Mutating a minibinder against a sialidase domain-containing protein

A methionine, set in a strand with tyrosines nearby, was the most distinctive residue of this site. The target was a sialidase domain-containing protein from the PVC group, possibly just one domain of it, and the binder was an 80-residue minibinder. Every structure and every verdict on binding here was computed from a modeled interface, and none was measured.

Target sequence: MTGFQRVNGHLAKLRDGRVLFSYGDRASDFGKKGLEAMTSADGGETWTEPVRLIDWNGLDGGYPSSVQRADGQILTAYYASTLPGDPPNSYKNYHMAVIVWDPARTFSK

Starting binder: EVVEVEADISEEVVEALKKALERVAEEFRKKGVKISLNVFVERGPDGPDIGYFEFDFKNDEEFAKQLIEELMRILKKEDQ

Predicted structure:
């Protein structure tokens, strides 16, 4: 085990054949915790730059799971310990959240 | 018109998610576990369109993971 925490992630195949990797960013000392994603068009040999999907204000969160709908939008479920607007480092409000996003829009910028 | 742009998440997607979440809640209710559903939808300004749903459940990370797995299984079946 290194001093850098490995990221638990989820792999999904998009309808166009790309691989989507979504994961929690738990190791950033300079950033907020949250979810990121990247894609590979060559079976995992090379990957896009990461895109930030969502930030959360809490101690614990992640375990993303993604599925792409027939209309192309992606649903990504994850859990977190702090609701938006709660004091930081609260863990009393464990919940599941789902974000809905369009990879064509998200990765084009 | 404010309404047309504030949320890029279609009502069809929101309703599909609500239906899937209700089925998850019913399966857990059969096991004696109560799940409350709170729904929030937020528009992402320049990033992904963001809608999220909250469940009021036990403060239990492992249970949250089980909810996620069950939800995704249902959503994959519906998107045939």
């Amino acid at each position: 085990m290194t001093g850098f925490q490995r990221v638990n992630g989820h792999l999904a195949k998009l309808r166009d054949g790309r691989v989507l990797f979504s994961y929690g960013d738990r190791a950033s000392d300079f950033g907020k915790k949250g979810l990121e994603a990247m894609t590979s068009a060559d079976g995992g040999e090379t990957w896009t730059e990461p895109v930030r999907l969502i930030d959360w204000n809490g101690l614990d969160g992640g375990y993303p799971s993604s599925v792409q709908r027939a209309d192309g939008q992606i649903l990504t479920a994850y859990y977190a310990s702090t609701l938006p607007g709660d004091p930081p480092n609260s863990y009393k409000n464990y919940h599941m959240a789902v974000i809905v996003w369009d990879p064509a829009r998200t990765f084009s910028k | 018109e404010v309404v047309e742009v504030e949320a890029d998440i279609s009502e069809e997607v929101v309703e599909a998610l609500k239906k899937a979440l209700e089925r998850v809640a019913e399966e857990f209710r059969k096991k004696g576990v109560k799940i409350s559903l709170n729904v929030f939808v937020e528009r992402g300004p320049d990033g992904p369109d963001i809608g999220y749903f909250e469940f009021d459940f036990k403060n239990d990370e492992e249970f949250a993971k089980q909810l996620i797995e069950e939800l995704m299984r249902i959503l994959k079946k519906e998107d045939q």

The starting binder could not be placed on the target with confidence. A script chose the mutations, all in the binder, and each design was built on the running best and compared with it.

1. E61D, L71R and D79H, all in the second helix, were predicted to destabilize the complex. They shortened an acid, put a positive charge in place of a leucine and traded another acid for histidine. Neither version had a reliable placement, so contacts could not explain the loss. The start remained the running best.

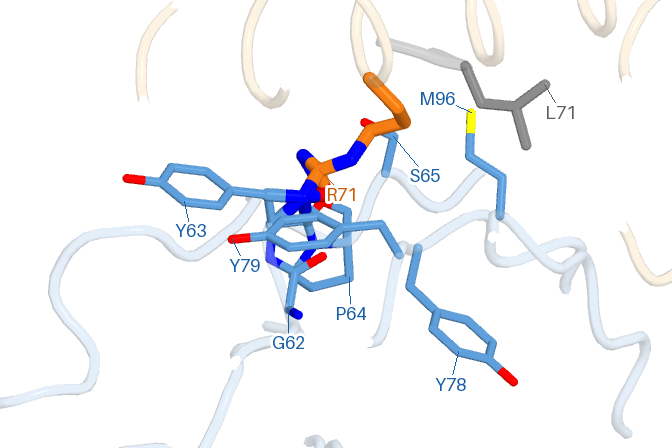
L71R near target Tyr63, Tyr78 and Met96, with the old binder laid onto the new pose, the old side chain gray, the new one orange and target residues blue. Here and below, any dashes link polar atoms that lie close in one sampled model; only those that persist from model to model count as bonds in the text.

2. With L21I in the first helix and I68L in the second, the design came out behind in the prediction. Both swaps kept size and hydrophobicity while moving a branch point. The binder's position stayed uncertain, and the pair was dropped.

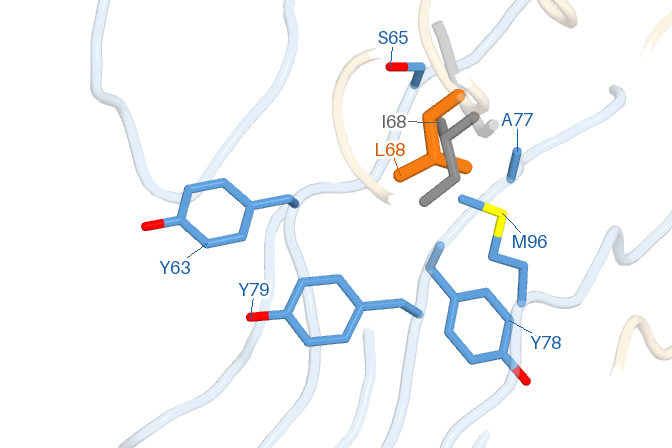
I68L with target Tyr63, Ala77, Tyr79 and Met96.

3. I9V, in the N-terminal loop, and I68V were disfavored by the calculation. Each removed a carbon from an isoleucine. Less hydrophobic surface was a possible cause, but there was no trustworthy interface in which to check it.

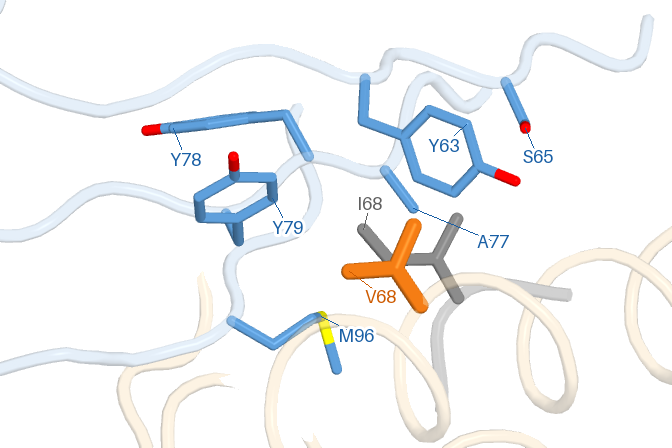
I68V beside target Ala77, Tyr78, Tyr79 and Met96.

4. Y52V, in the second strand, together with I68S was predicted to be harmful. An aromatic ring gave way to a small branched group, and a hydrophobic helix residue became small and polar. The docking remained unresolved, and neither was kept.

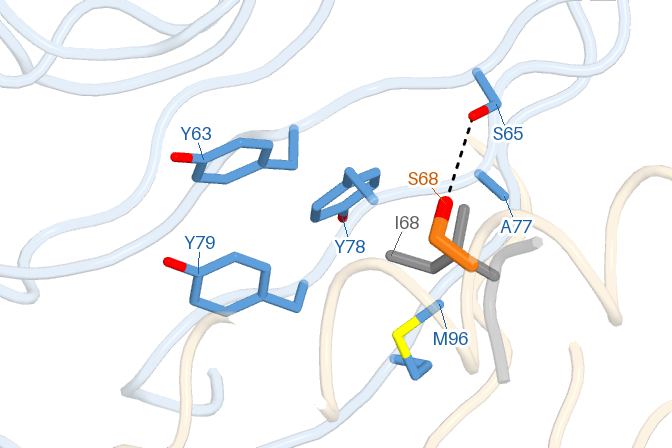
I68S with target Tyr63, Ser65, Ala77 and Met96.

5. E54I in the second strand and D60E in the following loop were predicted to be harmless, leaving the design about level with the start. The first replaced a charge with a residue that suits strands, and the second lengthened an acid. No convincing binding mode emerged, so the start stayed in place.

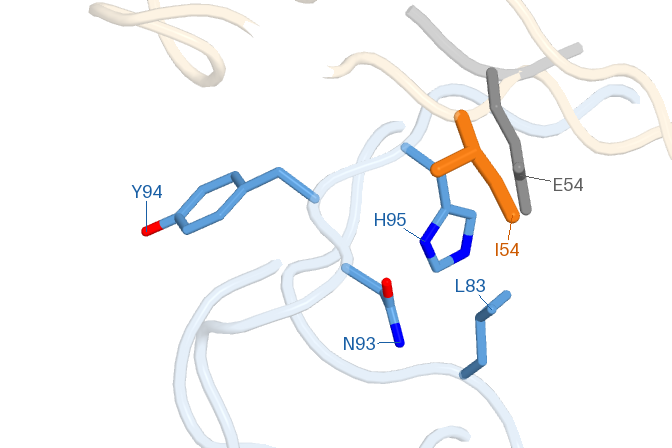
E54I near target Leu83, Tyr94 and His95, with the old binder laid onto the new pose.

6. The design carrying F57K, just past the second strand, and L71Q, in the second helix, was inferior by the score. Both mutations exchanged hydrophobic side chains for polar ones, which might have cost packing within the binder or against the target. The models were too uncertain to say, and the design was discarded.

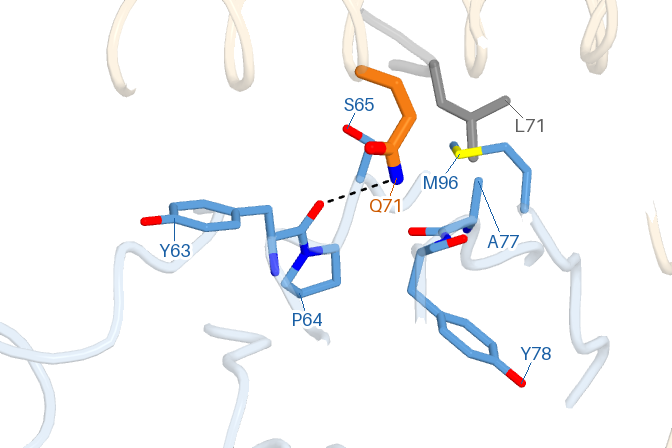
L71Q near target Tyr63, Ala77 and Met96, with the old binder laid onto the new pose.

7. P48Y, at the start of the second strand, joined E61S and I68L in the second helix, and the calculation disfavored the set. It replaced a rigid proline with a bulky aromatic, removed a charge and reshaped a hydrophobic side chain. With no dependable contacts to read, the start was retained.

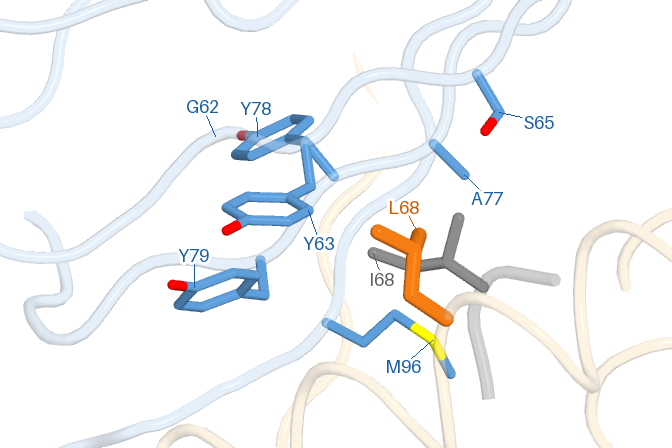
I68L among target Tyr63, Tyr78, Tyr79 and Met96.

8. E69A and L71I, close together in the second helix, came out behind in the prediction. Alanine removed an acid, and isoleucine brought branching next to the backbone, which helices tolerate less well than leucine. The binder still lacked a credible placement, and both were dropped.

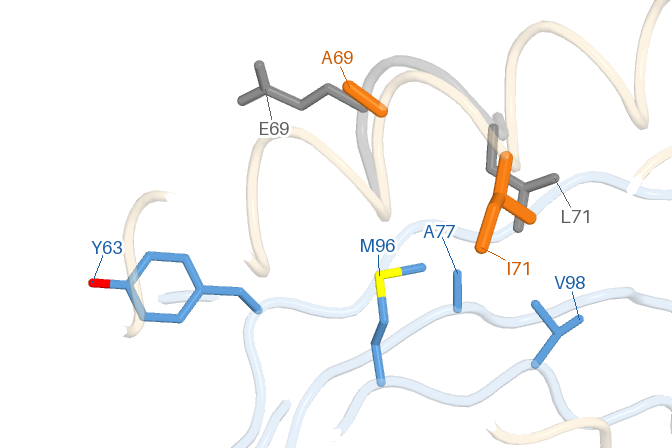
L71I and E69A with target Tyr63, Ala77, Met96 and Val98.

9. P48G and F55L in the second strand, with N59K in the loop beyond, were predicted to stabilize the complex, and this design became the running best. Where nothing had been reliably placed, an interface now appeared. Binder Leu55 lay against target Met96 and made a main-chain hydrogen bond with it, as paired strands do. Binder Gly48 only grazed target Arg105, and binder Lys59 brushed target Tyr94. Leucine may have fitted beside the methionine better than phenylalanine, or glycine may have freed the backbone, but the three mutations shared the credit.

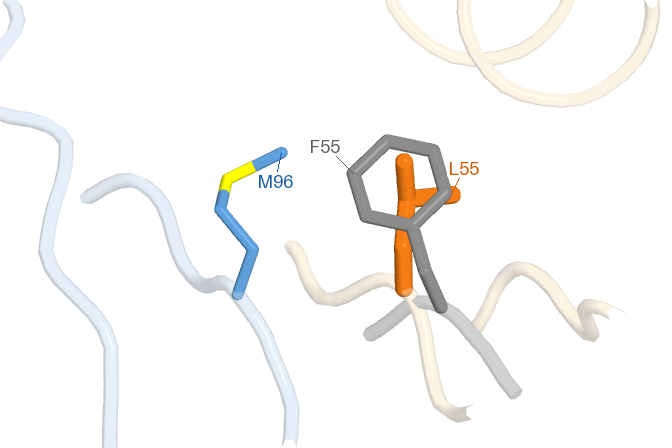
F55L beside target Met96.

10. I50T and G51V in the second strand, combined with I68V, were predicted to destabilize the complex severely and were rejected. In the running best, binder Ile50 had no consistent target contact, while binder Gly51 lightly touched target Val98, Ile99 and Val100. Binder Ile68 nestled against target Ala77, Tyr78, Tyr79 and Met96. The mutant could no longer be docked with confidence, perhaps because valine crowded the glycine's position while underfilling the isoleucine's.

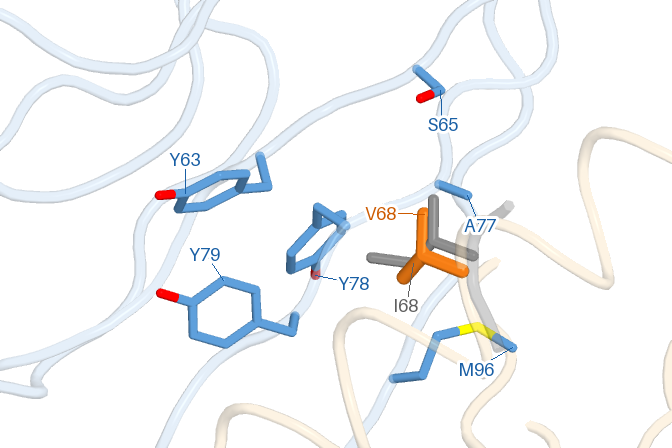
I68V facing target Ala77, Tyr78, Tyr79 and Met96.

11. F53V in the second strand and D79N near the C-terminus were inferior by the score and were not kept. Binder Phe53 had bonded to the main chain of target Val98 and covered both Val98 and Val100, while binder Asp79 had rested against target Arg69. The placement became unreliable. Valine can make the same backbone bond, so lost ring packing or the lost negative charge beside the arginine seemed likelier causes.

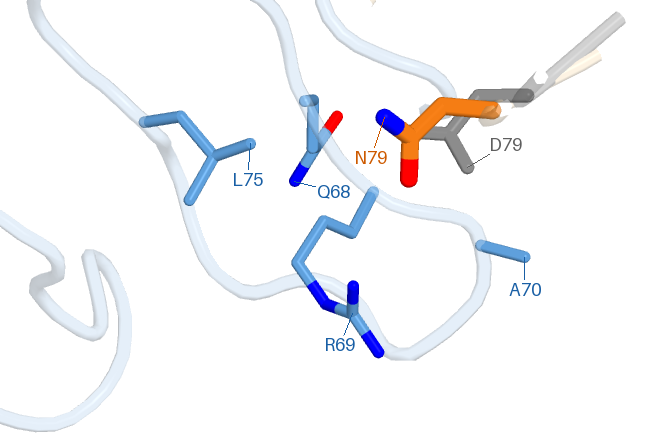
D79N near target Gln68, Arg69, Ala70 and Leu75.

12. I9R, L55Q and I68A came out far behind in the prediction and were discarded. Binder Ile9 had leaned on target Val100, binder Leu55 on target Met96, and binder Ile68 on the patch around that methionine. These hydrophobic groups became charged, polar and very small, respectively, and no well-defined interface survived. Each change plausibly suited its nonpolar partner poorly.

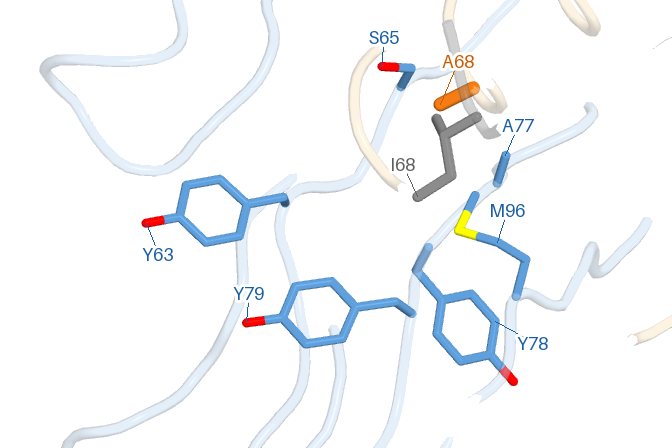
I68A with target Ala77, Tyr78, Tyr79 and Met96.

13. The calculation strongly disfavored I68V paired with D79N, and the running best stood. These modest changes in the second helix trimmed the side chain facing target Ala77 and Met96 and neutralized the one beside target Arg69. Confidence in the docking was lost. D79N had accompanied a smaller loss in design 11, which hinted that position 68 was the sensitive one.

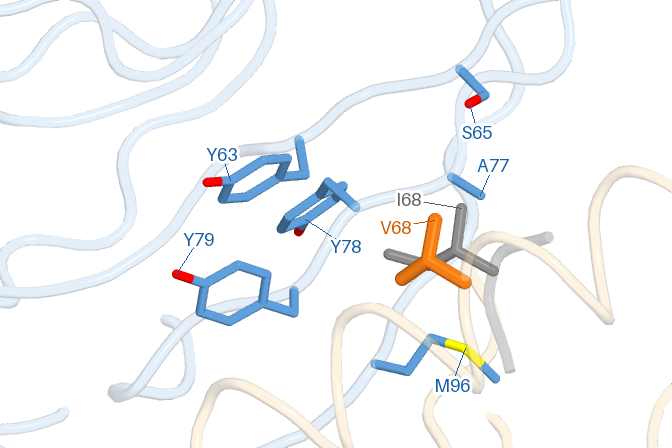
I68V near target Tyr63, Ala77, Tyr79 and Met96.

14. V2S, at the N-terminus, and L55I were predicted to be harmful and were dropped. Binder Val2 had made no lasting target contact, whereas binder Leu55 had met target Met96 through both backbone and side chain. The new model gave no dependable contacts. Since isoleucine is just as hydrophobic, shape may have mattered at 55, although V2S could not be excluded.

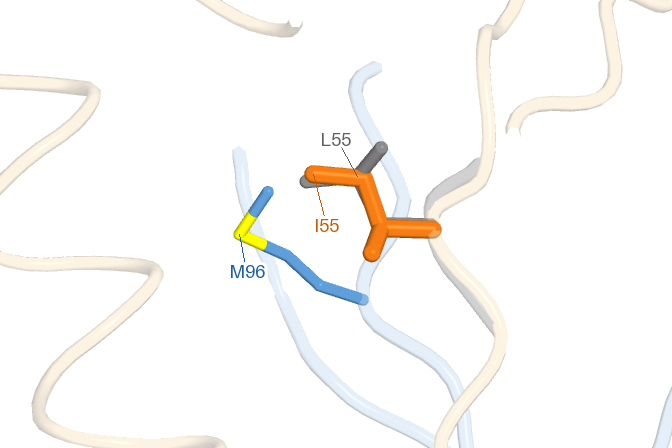
L55I next to target Met96.

15. E4Q, in the N-terminal loop, with I68S was far inferior by the score and was set aside. Binder Glu4 had only skimmed target Lys109, while binder Ile68 had been central to the contact around target Met96. The binder lost its defined position. Serine, too small and polar to replace that packing, was the more plausible cause.

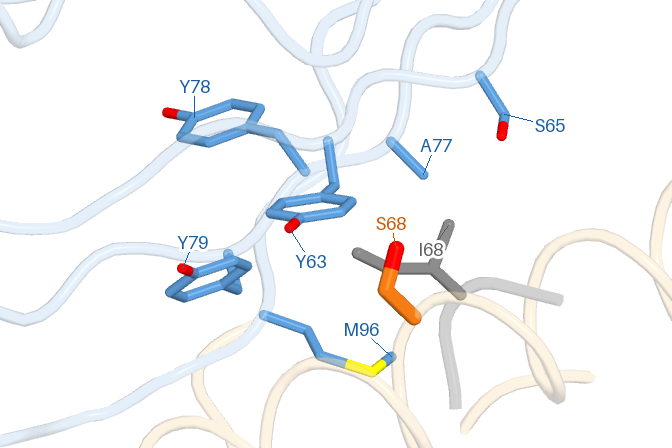
I68S facing target Ala77, Tyr78, Tyr79 and Met96.

16. E54M, F57L and I68L were predicted to be very harmful, so the running best was unchanged. Binder Glu54 had lain against target His95 and Ala97. Binder Phe57 had bonded to the backbone of target Tyr94 and rested on Tyr94 and His95. All three replacements were hydrophobic, yet the placement became uncertain, suggesting that the ring at 57 or the exact branching at 68 mattered.

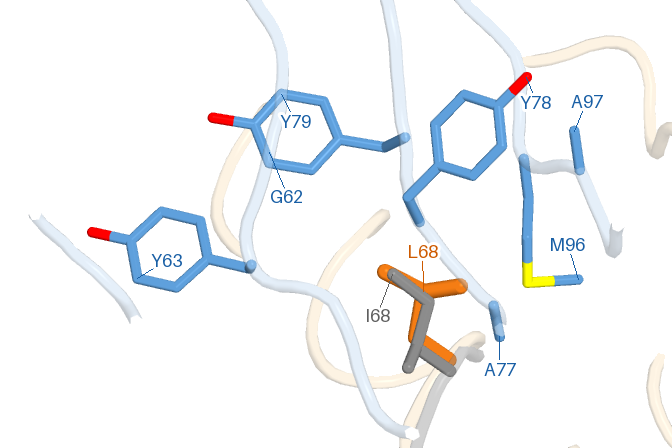
I68L with target Tyr63, Ala77, Tyr79, Met96 and Ala97.

17. E54L in the second strand and E69D in the second helix were predicted to stabilize the complex greatly, giving a new running best. Binder Leu54 kept the glutamate's contact with target His95 but not that with Ala97, and may have spared the cost of partly burying a charge. Binder Asp69 kept the hydrogen bond to target Tyr63 and now also sat snugly against it. Elsewhere, binder Glu1 reached target Trp56 and hydrogen-bonded to His95, and binder Val2 paired with the backbone of target Asp55. Binder Leu71 left target Met96, and binder Met72 left target Ser66 and Val67. The gain could have reflected this wider adjustment, and neither mutation was tested alone.

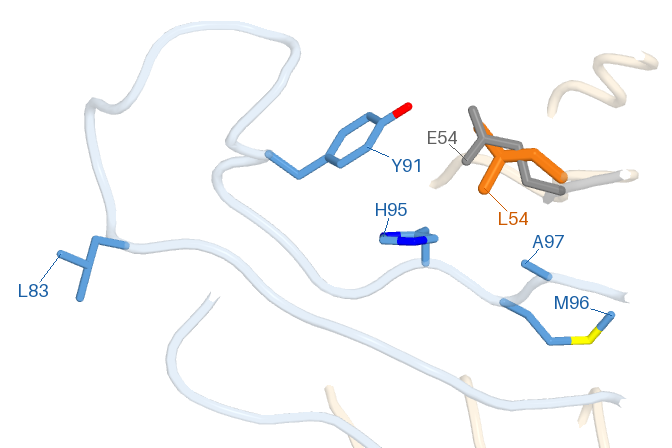
E54L with target Leu83, Tyr91, His95 and Ala97.

18. D56K in the second strand and D60N in the next loop came out ahead in the prediction and were carried forward. Binder Asp56 had lacked a regular target partner, but the longer lysine hydrogen-bonded to target Asn93. Binder Asn60, like the aspartate, merely brushed target Tyr94. Binder Phe57 regained its backbone bond to target Tyr94 and met Met96, and binder Glu1 touched target Pro84. Binder Ala7, Val13 and Tyr52 lost contact with target Asp102, Arg69 and Ile54, respectively. The lysine's new bond was a reasonable explanation, though removing negative charge might also have helped.

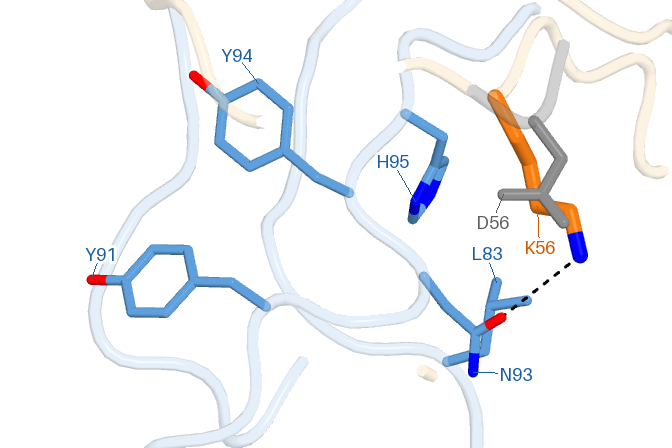
D56K near target Tyr91, Asn93, Tyr94 and His95.

Design 18 was the overall best, carrying P48G, E54L, F55L, D56K, N59K, D60N and E69D. It was far superior to the start by the score, and its predicted interface was confident.

Final binder: EVVEVEADISEEVVEALKKALERVAEEFRKKGVKISLNVFVERGPDGGDIGYFLLKFKKNEEFAKQLIDELMRILKKEDQ

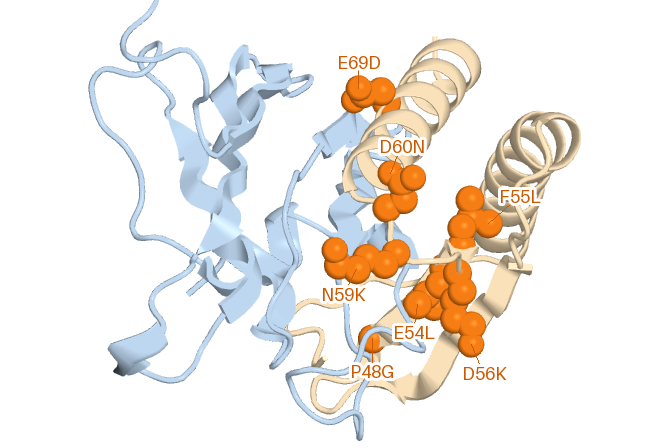
The whole final complex, with the target pale blue, the binder pale orange and side chains that differ from the start as orange spheres.

For this target, the predictions favored a binder strand paired along the target's, with binder Phe53, Leu55 and Phe57 bonded to the backbone of target Val98, Met96 and Tyr94. Their hydrophobic side chains covered target Val100, Met96 and Tyr94. On the same binder strand, the preferred combination had leucine at 54, against target Leu83, His95 and Ala97, and lysine at 56, reaching target Asn93.

In the binder's second helix, the models favored isoleucine at 68, among target Tyr63, Ala77, Tyr78, Tyr79 and Met96. Every large predicted loss included a change there, although always with other mutations. Acids suited the margins, where binder Glu61 and Asp69 hydrogen-bonded to target Tyr79 and Tyr63, and binder Asp79 formed a salt bridge with target Arg69. The binder's N-terminal loop added backbone bonds to target Leu53, Asp55 and Asp102, and its Glu6 and Asp8 paired with target Arg105.

The predictions argued against shrinking the binder's hydrophobic side chains at 53, 55, 57 and 68 or making them polar. Even exchanging leucine and isoleucine at 55 or 68 appeared only in disfavored designs, so the calculation seemed to reward a precise fit around target Met96 as well as hydrophobicity.